# A minibinder against a Moraxella DUF4298 protein

A tryptophan sat in the middle of this site, on a helical surface it shared with acidic, polar and hydrophobic side chains. The target was a DUF4298 domain-containing protein from Moraxella, possibly just one domain of it, and the binder was a 91-residue miniprotein.

Target sequence: MLMSYASKQHHTVLNRLIEMQQLNDDIQAQTQQLKIMLKQIKQLQKQHARLDEFYQKEYQSLCLAYQNGDISEQDLDYVNEQAKTKGYSVLSEDGIWNVLIDAEQTQRALIKQLVNAL

Starting binder: GYVELRIEISDVKDPSNVIILNFRFKGDEILEKYLEATRELYNAFRLFMRLGLPVNVKMEVEVSSEELREKAKKIRERLQRLEKKIVKASQ

The two are predicted to dock like this:
């Protein structure tokens, strides 16, 4: 006999409490991360609007200036170094399009997930 | 000579919900007009994305002369890459 019946009931209760304590702590930790994420989403929305305005008003003329040599490859290298970029140039379609689309699509995916859960 | 571009972006579930973009590119305007077309395509796509609508994209490119055919091919390839990004992102 591994345990008495009363001892087995006690371990079952303690195992359930352990499980629920871990769940409680996990939910608490995840809730805290969501609070941080809410602040990040607000900042992202402001930044997205600024980049979108640049795309609407300035991007085309700057791309033409680069094609014409008014902005050199060395100029773009300098910009990328100063900005500490790890990705594509902001004048590249792979840069600005991906950033604008991914940021909005990701926020839309989050909204859809939250609406479905609530 | 010129290149003519027609882009249709539509709701997958309701093809009558469509935005049609038409452009005509003269030889010395190719990059400028391409950049304008991609900006308008982006703006049209945002309208569908904000409504959560998956999209289909259809593109037609015509040229007035053989000289422009290679430029038109390059434009089509670049737009098709953007189209794939849009369609994937809308799903």
């Amino acid at each position: 006999m591994l345990m008495s019946y009363a001892s087995k009931q006690h371990h079952t209760v303690l195992n359930r409490l352990i499980e629920m304590q871990q769940l409680n702590d996990d939910i608490q930790a995840q809730t805290q991360q969501l609070k941080i994420m809410l602040k990040q989403i607000k900042q992202l929305q402001k930044q997205h609007a600024r980049l979108d305005e640049f795309y609407q008003k300035e991007y085309q003329s700057l791309c033409l200036a680069y094609q014409n040599g008014d902005i050199s490859e060395q100029d773009l290298d300098y910009v990328n170094e100063q900005a500490k970029t790890k990705g594509y140039s902001v004048l590249s379609e792979d840069g600005i399009w991906n950033v604008l689309i991914d940021a909005e699509q990701t926020q839309r995916a989050l909204i859809k997930q939250l609406v479905n859960a609530l | 000579g010129y290149v003519e571009l027609r882009i249709e972006i539509s709701d997958v579930k309701d093809p009558s919900n469509v935005i049609i973009l038409n452009f005509r590119f003269k030889g010395d305007e190719i990059l400028e007009k391409y950049l304008e077309a991609t900006r308008e395509l982006y703006n049209a796509f945002r309208l569908f994305m904000r409504l959560g609508l998956p999209v289909n994209v259809k593109m037609e490119v015509e040229v007035s002369s053989e000289e422009l055919r290679e430029k038109a091919k390059k434009i089509r390839e670049r737009l098709q890459r953007l189209e794939k990004k849009i369609v994937k992102a809308s799903q």

Every structure and binding effect here is a model prediction, and experiments might show otherwise.

That tryptophan was the target's W97, and the binder approached it with two helices. Each variant carried one or more replacements in the binder and was compared with the working design, meaning the best one up to that point.

## The acidic patches and the glutamines

We began on the binder's second helix with R81N/I86F. R81 had formed salt bridges with the target's E93 and D94, and I86 had rested on W97. Against the working design, this variant lost on predicted affinity. F86 reached the target's I101 and Q105, but N81 found no steady partner. Losing the positive charge beside an acidic loop may have outweighed the new packing.

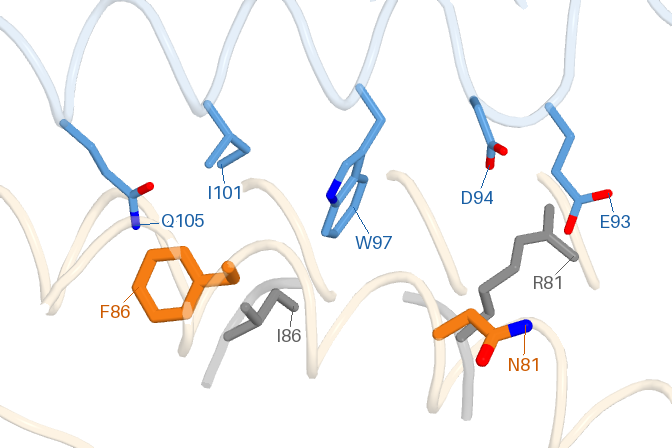
R81N/I86F near target E93, D94, W97, I101 and Q105, with old side chains gray, new ones orange and target residues blue, as in all the close-ups. In every panel, a dashed line is a polar contact in that particular model; a bond that most other predictions lack is treated as absent in the text.

R46I/L82V changed an arginine on the first helix that bridged the target's D52 and E104, and a leucine lying against W97. The modelled complex appeared about as stable as the working design's, so we kept the original. I46 packed against E104, and V82 still met W97. Those salt bridges were apparently dispensable here, perhaps because packing compensated.

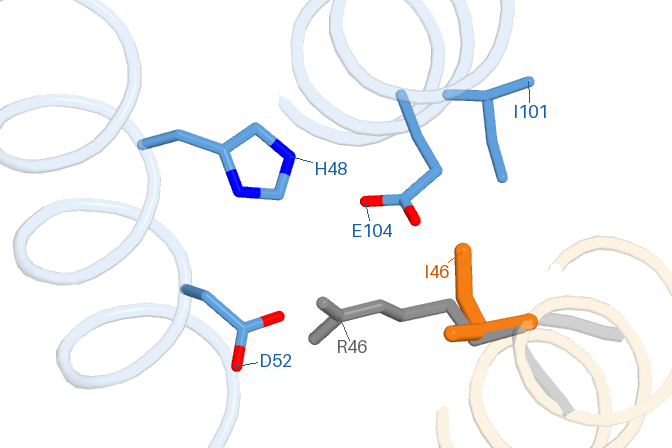
R46I beside target H48, D52, I101 and E104.

R78M/R81S replaced both arginines facing the target's acidic loop, where R78 had paired with E93 and R81 with E93 and D94. This was expected to weaken the complex. Neither new side chain held a steady contact, which again suggested that the loop favored positive partners.

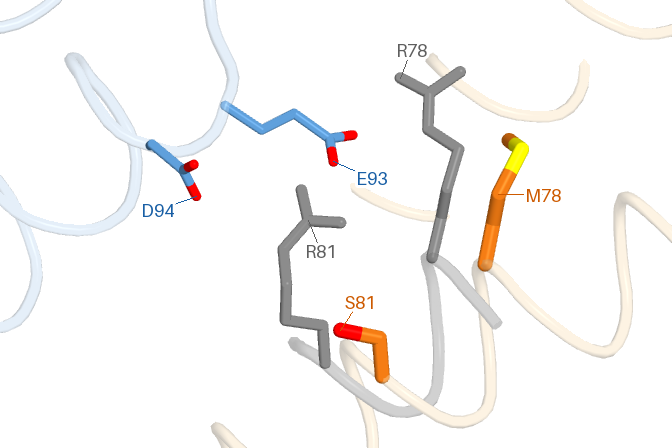
R78M/R81S opposite target E93 and D94.

In R39T/R78E, the first-helix R39 had lain along the target's Y55 and Q56 and hydrogen-bonded to Q60, while R78 had bridged E93. Put simply, the variant was predicted to stick less tightly. It had no reliable placement on the target. Threonine's short reach and repulsion between E78 and E93 were both plausible causes.

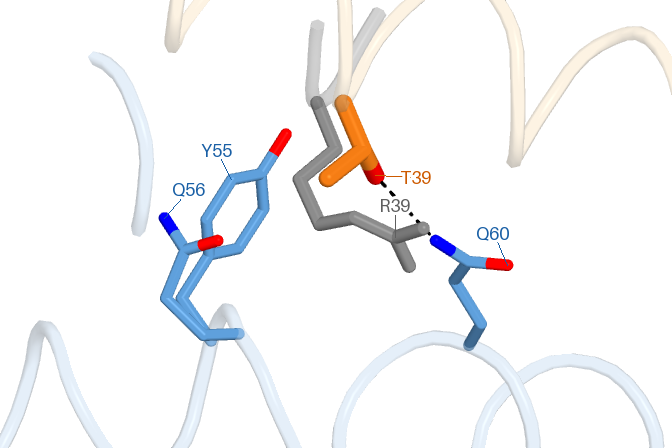
R39T near target Y55, Q56 and Q60.

R39L changed that same neighbor of Y55, Q56 and Q60 by itself. Against the working design, it lost heavily on predicted affinity, and its binding position was uncertain. Leucine offers a hydrophobic surface but cannot hydrogen-bond through its side chain, so this spot probably needed arginine's length and polar tip.

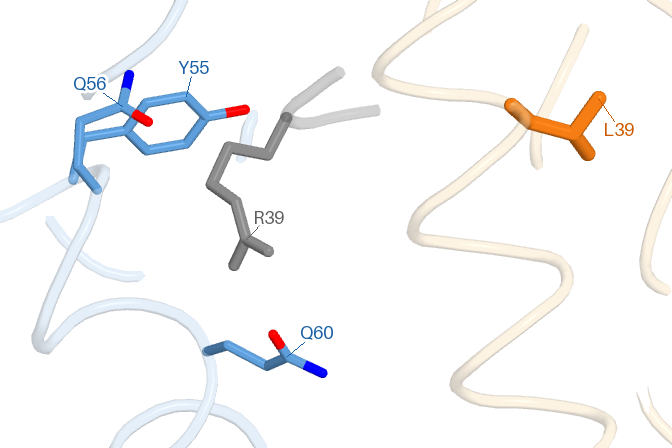
R39L laid onto the earlier design's pose, with target Y55, Q56 and Q60.

## Around the tryptophan

F45M/I86M replaced a phenylalanine that only grazed the target's I101 and the isoleucine on W97. With both methionines, the computed complex appeared about as stable as before, and the working design stayed. M45 made no lasting contact, while M86 packed against I101. Flexible hydrophobic side chains seemed acceptable at these positions.

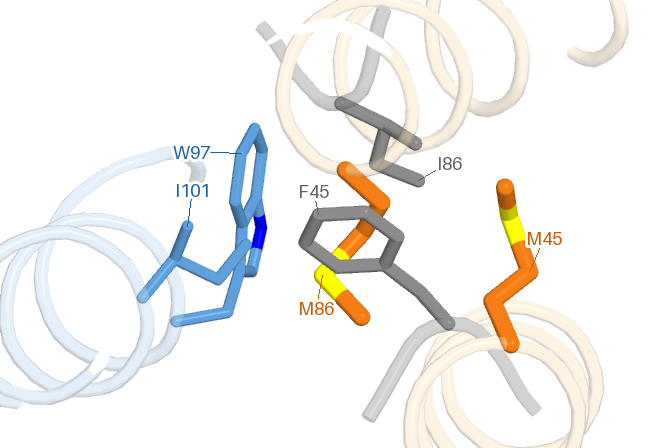
F45M/I86M near target W97 and I101.

Next came Y42A/L82Q. The binder's Y42 had hydrogen-bonded to the target's D52 and nestled among Y55, W97, L100 and I101, and L82 had leaned on W97. The pair was expected to weaken the complex greatly. No dependable binding arrangement emerged. Removing the ring probably left a cavity, and glutamine put a polar group against the tryptophan, though we could not separate these effects.

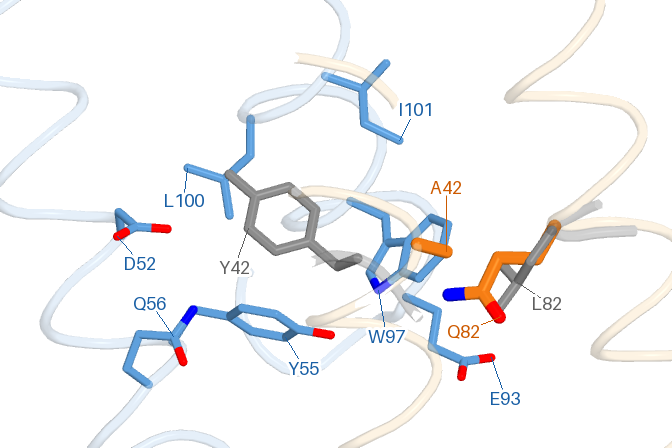
Y42A/L82Q laid onto the earlier design's pose, with target D52, Y55, Q56, E93, W97, L100 and I101.

F45N returned to the residue that just brushed I101. This binder was predicted to stick far less tightly, and could not be placed with confidence. So faint a contact did not explain so large a loss. The phenylalanine may have supported the binder's own packing, a job that methionine could do and a small, polar asparagine could not.

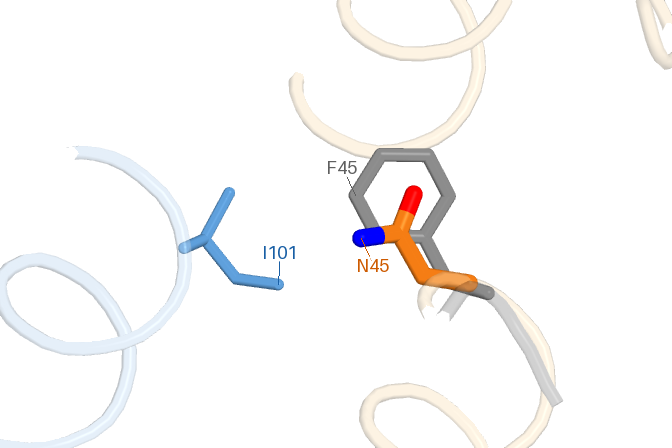
F45N beside target I101.

## Along the first helix

R46D/R78H altered the arginine bridging the target's D52 and E104 and the one bridging E93. The variant lost by a wide margin on predicted affinity, with no trustworthy docked structure. Isoleucine had been tolerated at position 46, but aspartate would face like charges there. Histidine, shorter than arginine and mostly neutral, may have added to the loss.

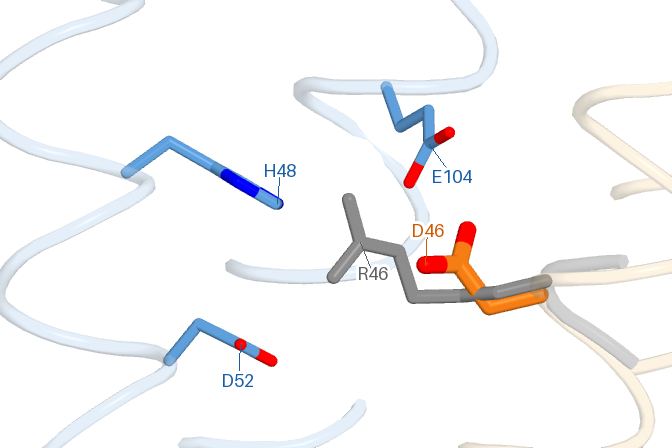
R46D laid onto the earlier design's pose, with target H48, D52 and E104.

L31F/R39G changed a leucine touching the target's L64 and Q67, along with the arginine against Y55, Q56 and Q60. The modelled complex appeared less stable than the working design's. F31 added contact with C63, while G39 scarcely reached Y55. The missing arginine was the likelier cause, although the contacts did not explain why this variant suffered less than R39L.

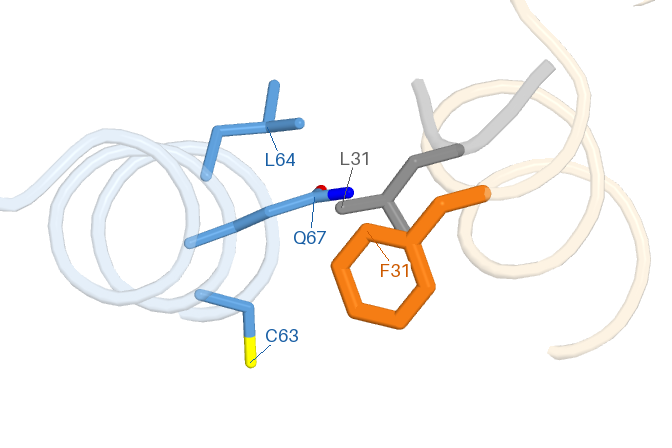
L31F against target C63, L64 and Q67.

E36R reversed the charge of a residue that skimmed the target's Q60. It was expected to leave the complex essentially unchanged, and was not kept. R36 touched Q60 just as lightly, suggesting that charge mattered little at this margin.

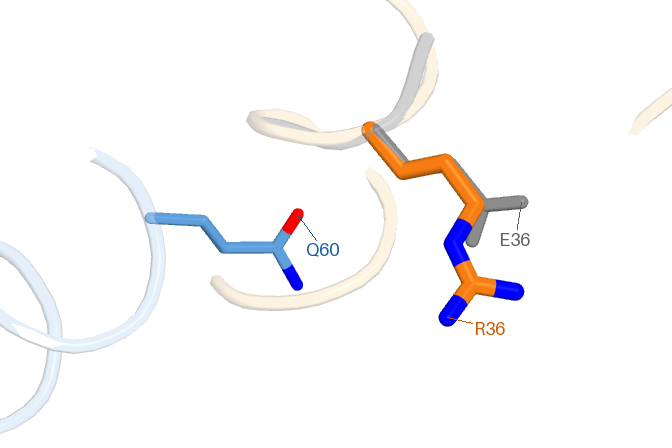
E36R near target Q60.

R46P put proline in place of the partner of D52 and E104. Put simply, the binder was predicted to stick much less tightly, and its position was unresolved. Proline lacks the backbone hydrogen that a helix needs. Since the salt bridges had been lost harmlessly before, a distorted helix was the more likely explanation.

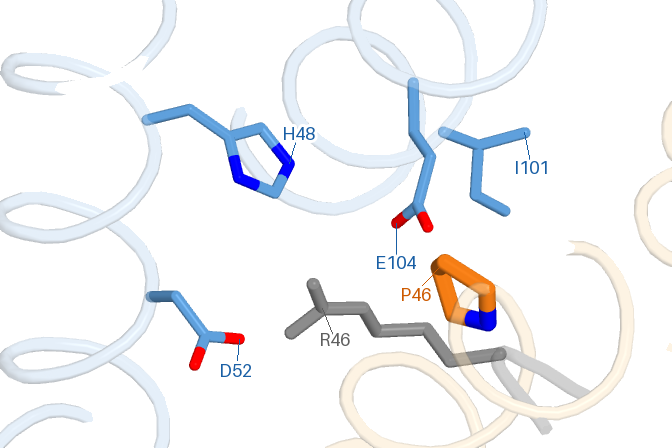
R46P laid onto the earlier design's pose, with target H48, D52, I101 and E104.

T38S/F45Y trimmed a threonine packed on the target's W97 and added a hydroxyl to the ring near I101. This variant won on predicted affinity and became the working design. S38 lightly touched Y55 and W97, and Y45 grazed I101 and E104, while the binder's L41 and Y42 lost their packing on W97. The contacts did not account for the gain, and neither replacement was tested alone.

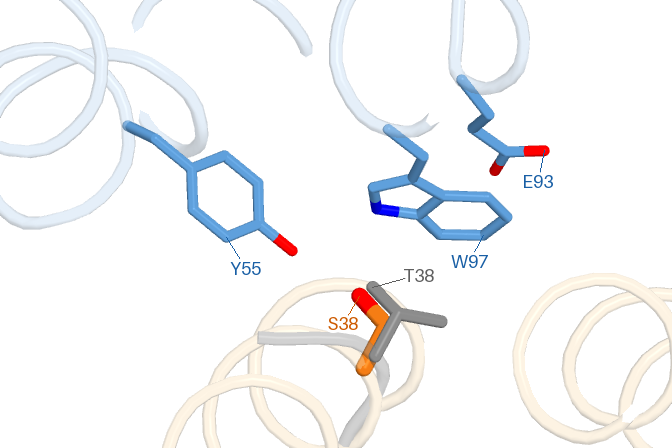
T38S near target Y55, E93 and W97.

F23Y/E32R paired a strand position that had no steady target contact with a glutamate that packed on the target's L64 and formed a backbone hydrogen bond with Q60. The computed complex appeared more stable, and we carried both forward. Y23 remained out of contact, and R32 repeated the glutamate's interactions. Nearby, the binder's Y34 gained hydrogen bonds to D94 and W97, so the benefit may have been indirect.

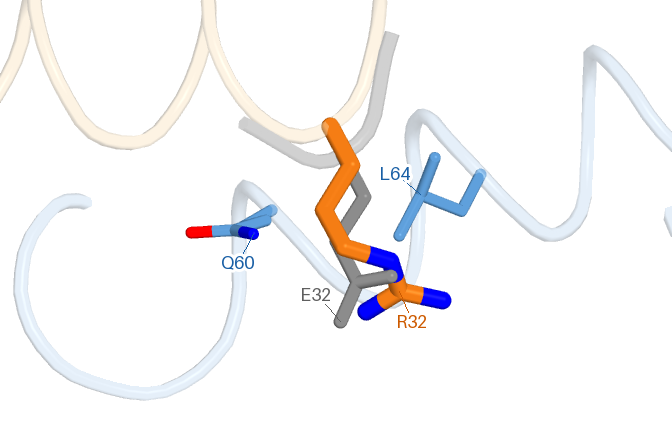
E32R beside target Q60 and L64.

## The flanks of the site

G52W changed a glycine in the loop after the binder's first helix, where there had been no steady contact with the target. It was expected to strengthen the complex, and it joined the working design. W52 packed against the target's R108, I111 and K112. A broad ring suits isoleucine and the long aliphatic stems of arginine and lysine, so the gain probably came from covering new surface.

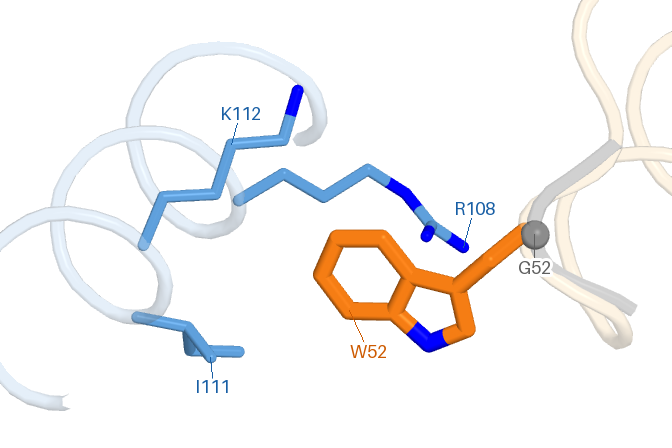
G52W against target R108, I111 and K112.

At the opposite end, L31F alone enlarged the residue on L64 and Q67. The binder was predicted to stick about as tightly as before, so leucine stayed. F31 again reached C63, to no evident advantage. That supported blaming R39G for the earlier loss, although the background had since changed.

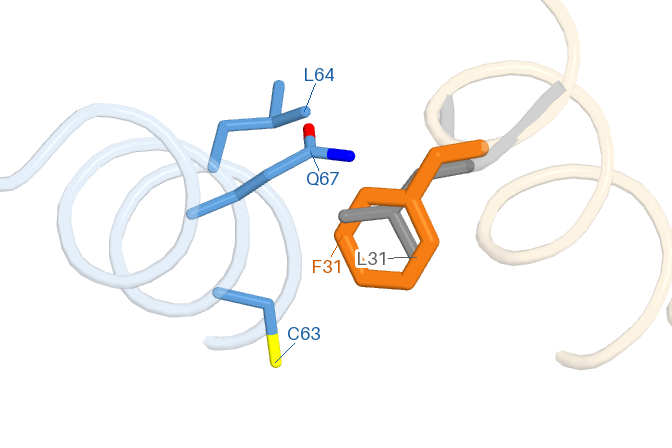
L31F alone, beside target C63, L64 and Q67.

L31F/R32E combined that replacement with a return to glutamate at the position touching Q60 and L64. It tied with the working design on predicted affinity and was not adopted. F31 reached C63 once more, and E32 kept the arginine's contacts. Backbone bonding and packing seemed to matter more than charge here, casting doubt on R32 as the source of the earlier gain.

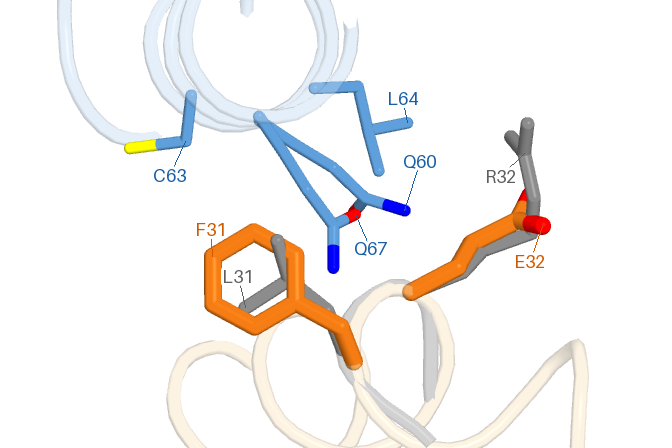
L31F/R32E with target Q60, C63, L64 and Q67.

R39E/R78K replaced the arginine engaging the target's Y55, Q56 and Q60 and the one paired with E93. The modelled complex appeared less stable, and the working design stood. Both new residues preserved the old contacts, though the binder's R32 lost its backbone hydrogen bond with Q60. The contacts explained little, but every other variant that gave up R39 had also fared worse.

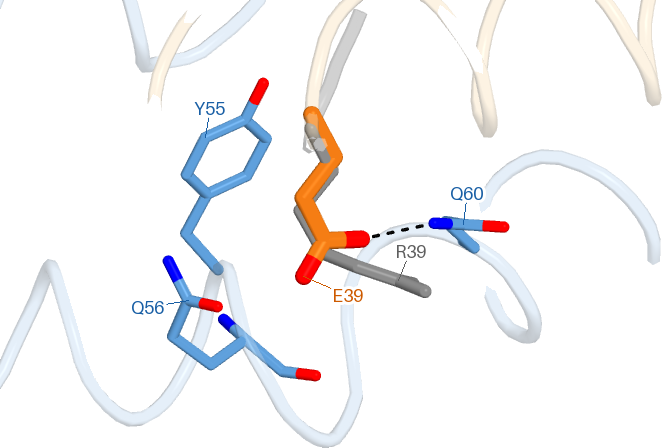
R39E near target Y55, Q56 and Q60.

## The whole interface

The best design overall carried F23Y/E32R/T38S/F45Y/G52W. It was predicted to bind far better than the start, with a confidently modelled interface.

Final binder: GYVELRIEISDVKDPSNVIILNYRFKGDEILRKYLEASRELYNAYRLFMRLWLPVNVKMEVEVSSEELREKAKKIRERLQRLEKKIVKASQ

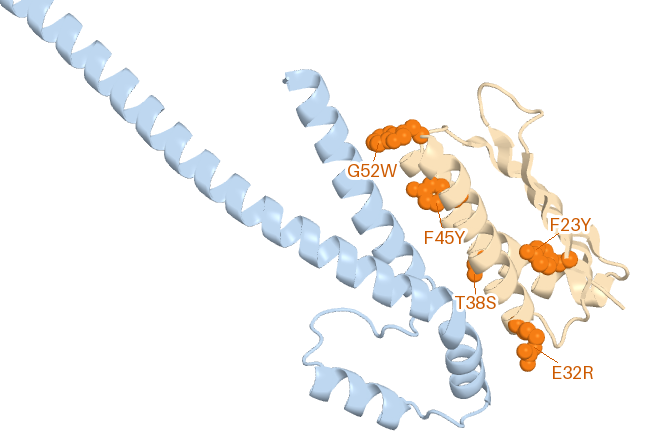
The final complex, with the target pale blue, the binder pale orange and side chains that differ from the start as orange spheres.

So what did this target want? At the center, the predictions favored keeping the binder's Y42, with its ring among the target's Y55, L100 and I101 and its hydrogen bond to D52, together with a hydrophobic residue at binder position 82 against W97. They favored arginine at binder position 39, along the target's Y55, Q56 and Q60, and positive side chains at 78 and 81, facing E93 and D94.

On the flanks, they favored tryptophan at binder position 52, covering the target's R108, I111 and K112, the only gain traced to a single replacement. Leucine or phenylalanine served at 31, and either charge at 32 and 36. Position 45 suited a bulky, largely hydrophobic side chain, with tyrosine arriving alongside serine at 38 in an improved variant, and 46 accepted arginine or isoleucine.

The predictions argued against replacing R39, putting asparagine at 45 or proline at 46, and stripping the ring and hydrophobic packing from the center. From paired replacements, they also argued against removing the positive charges at the acidic loop or pointing acidic side chains at the target's own.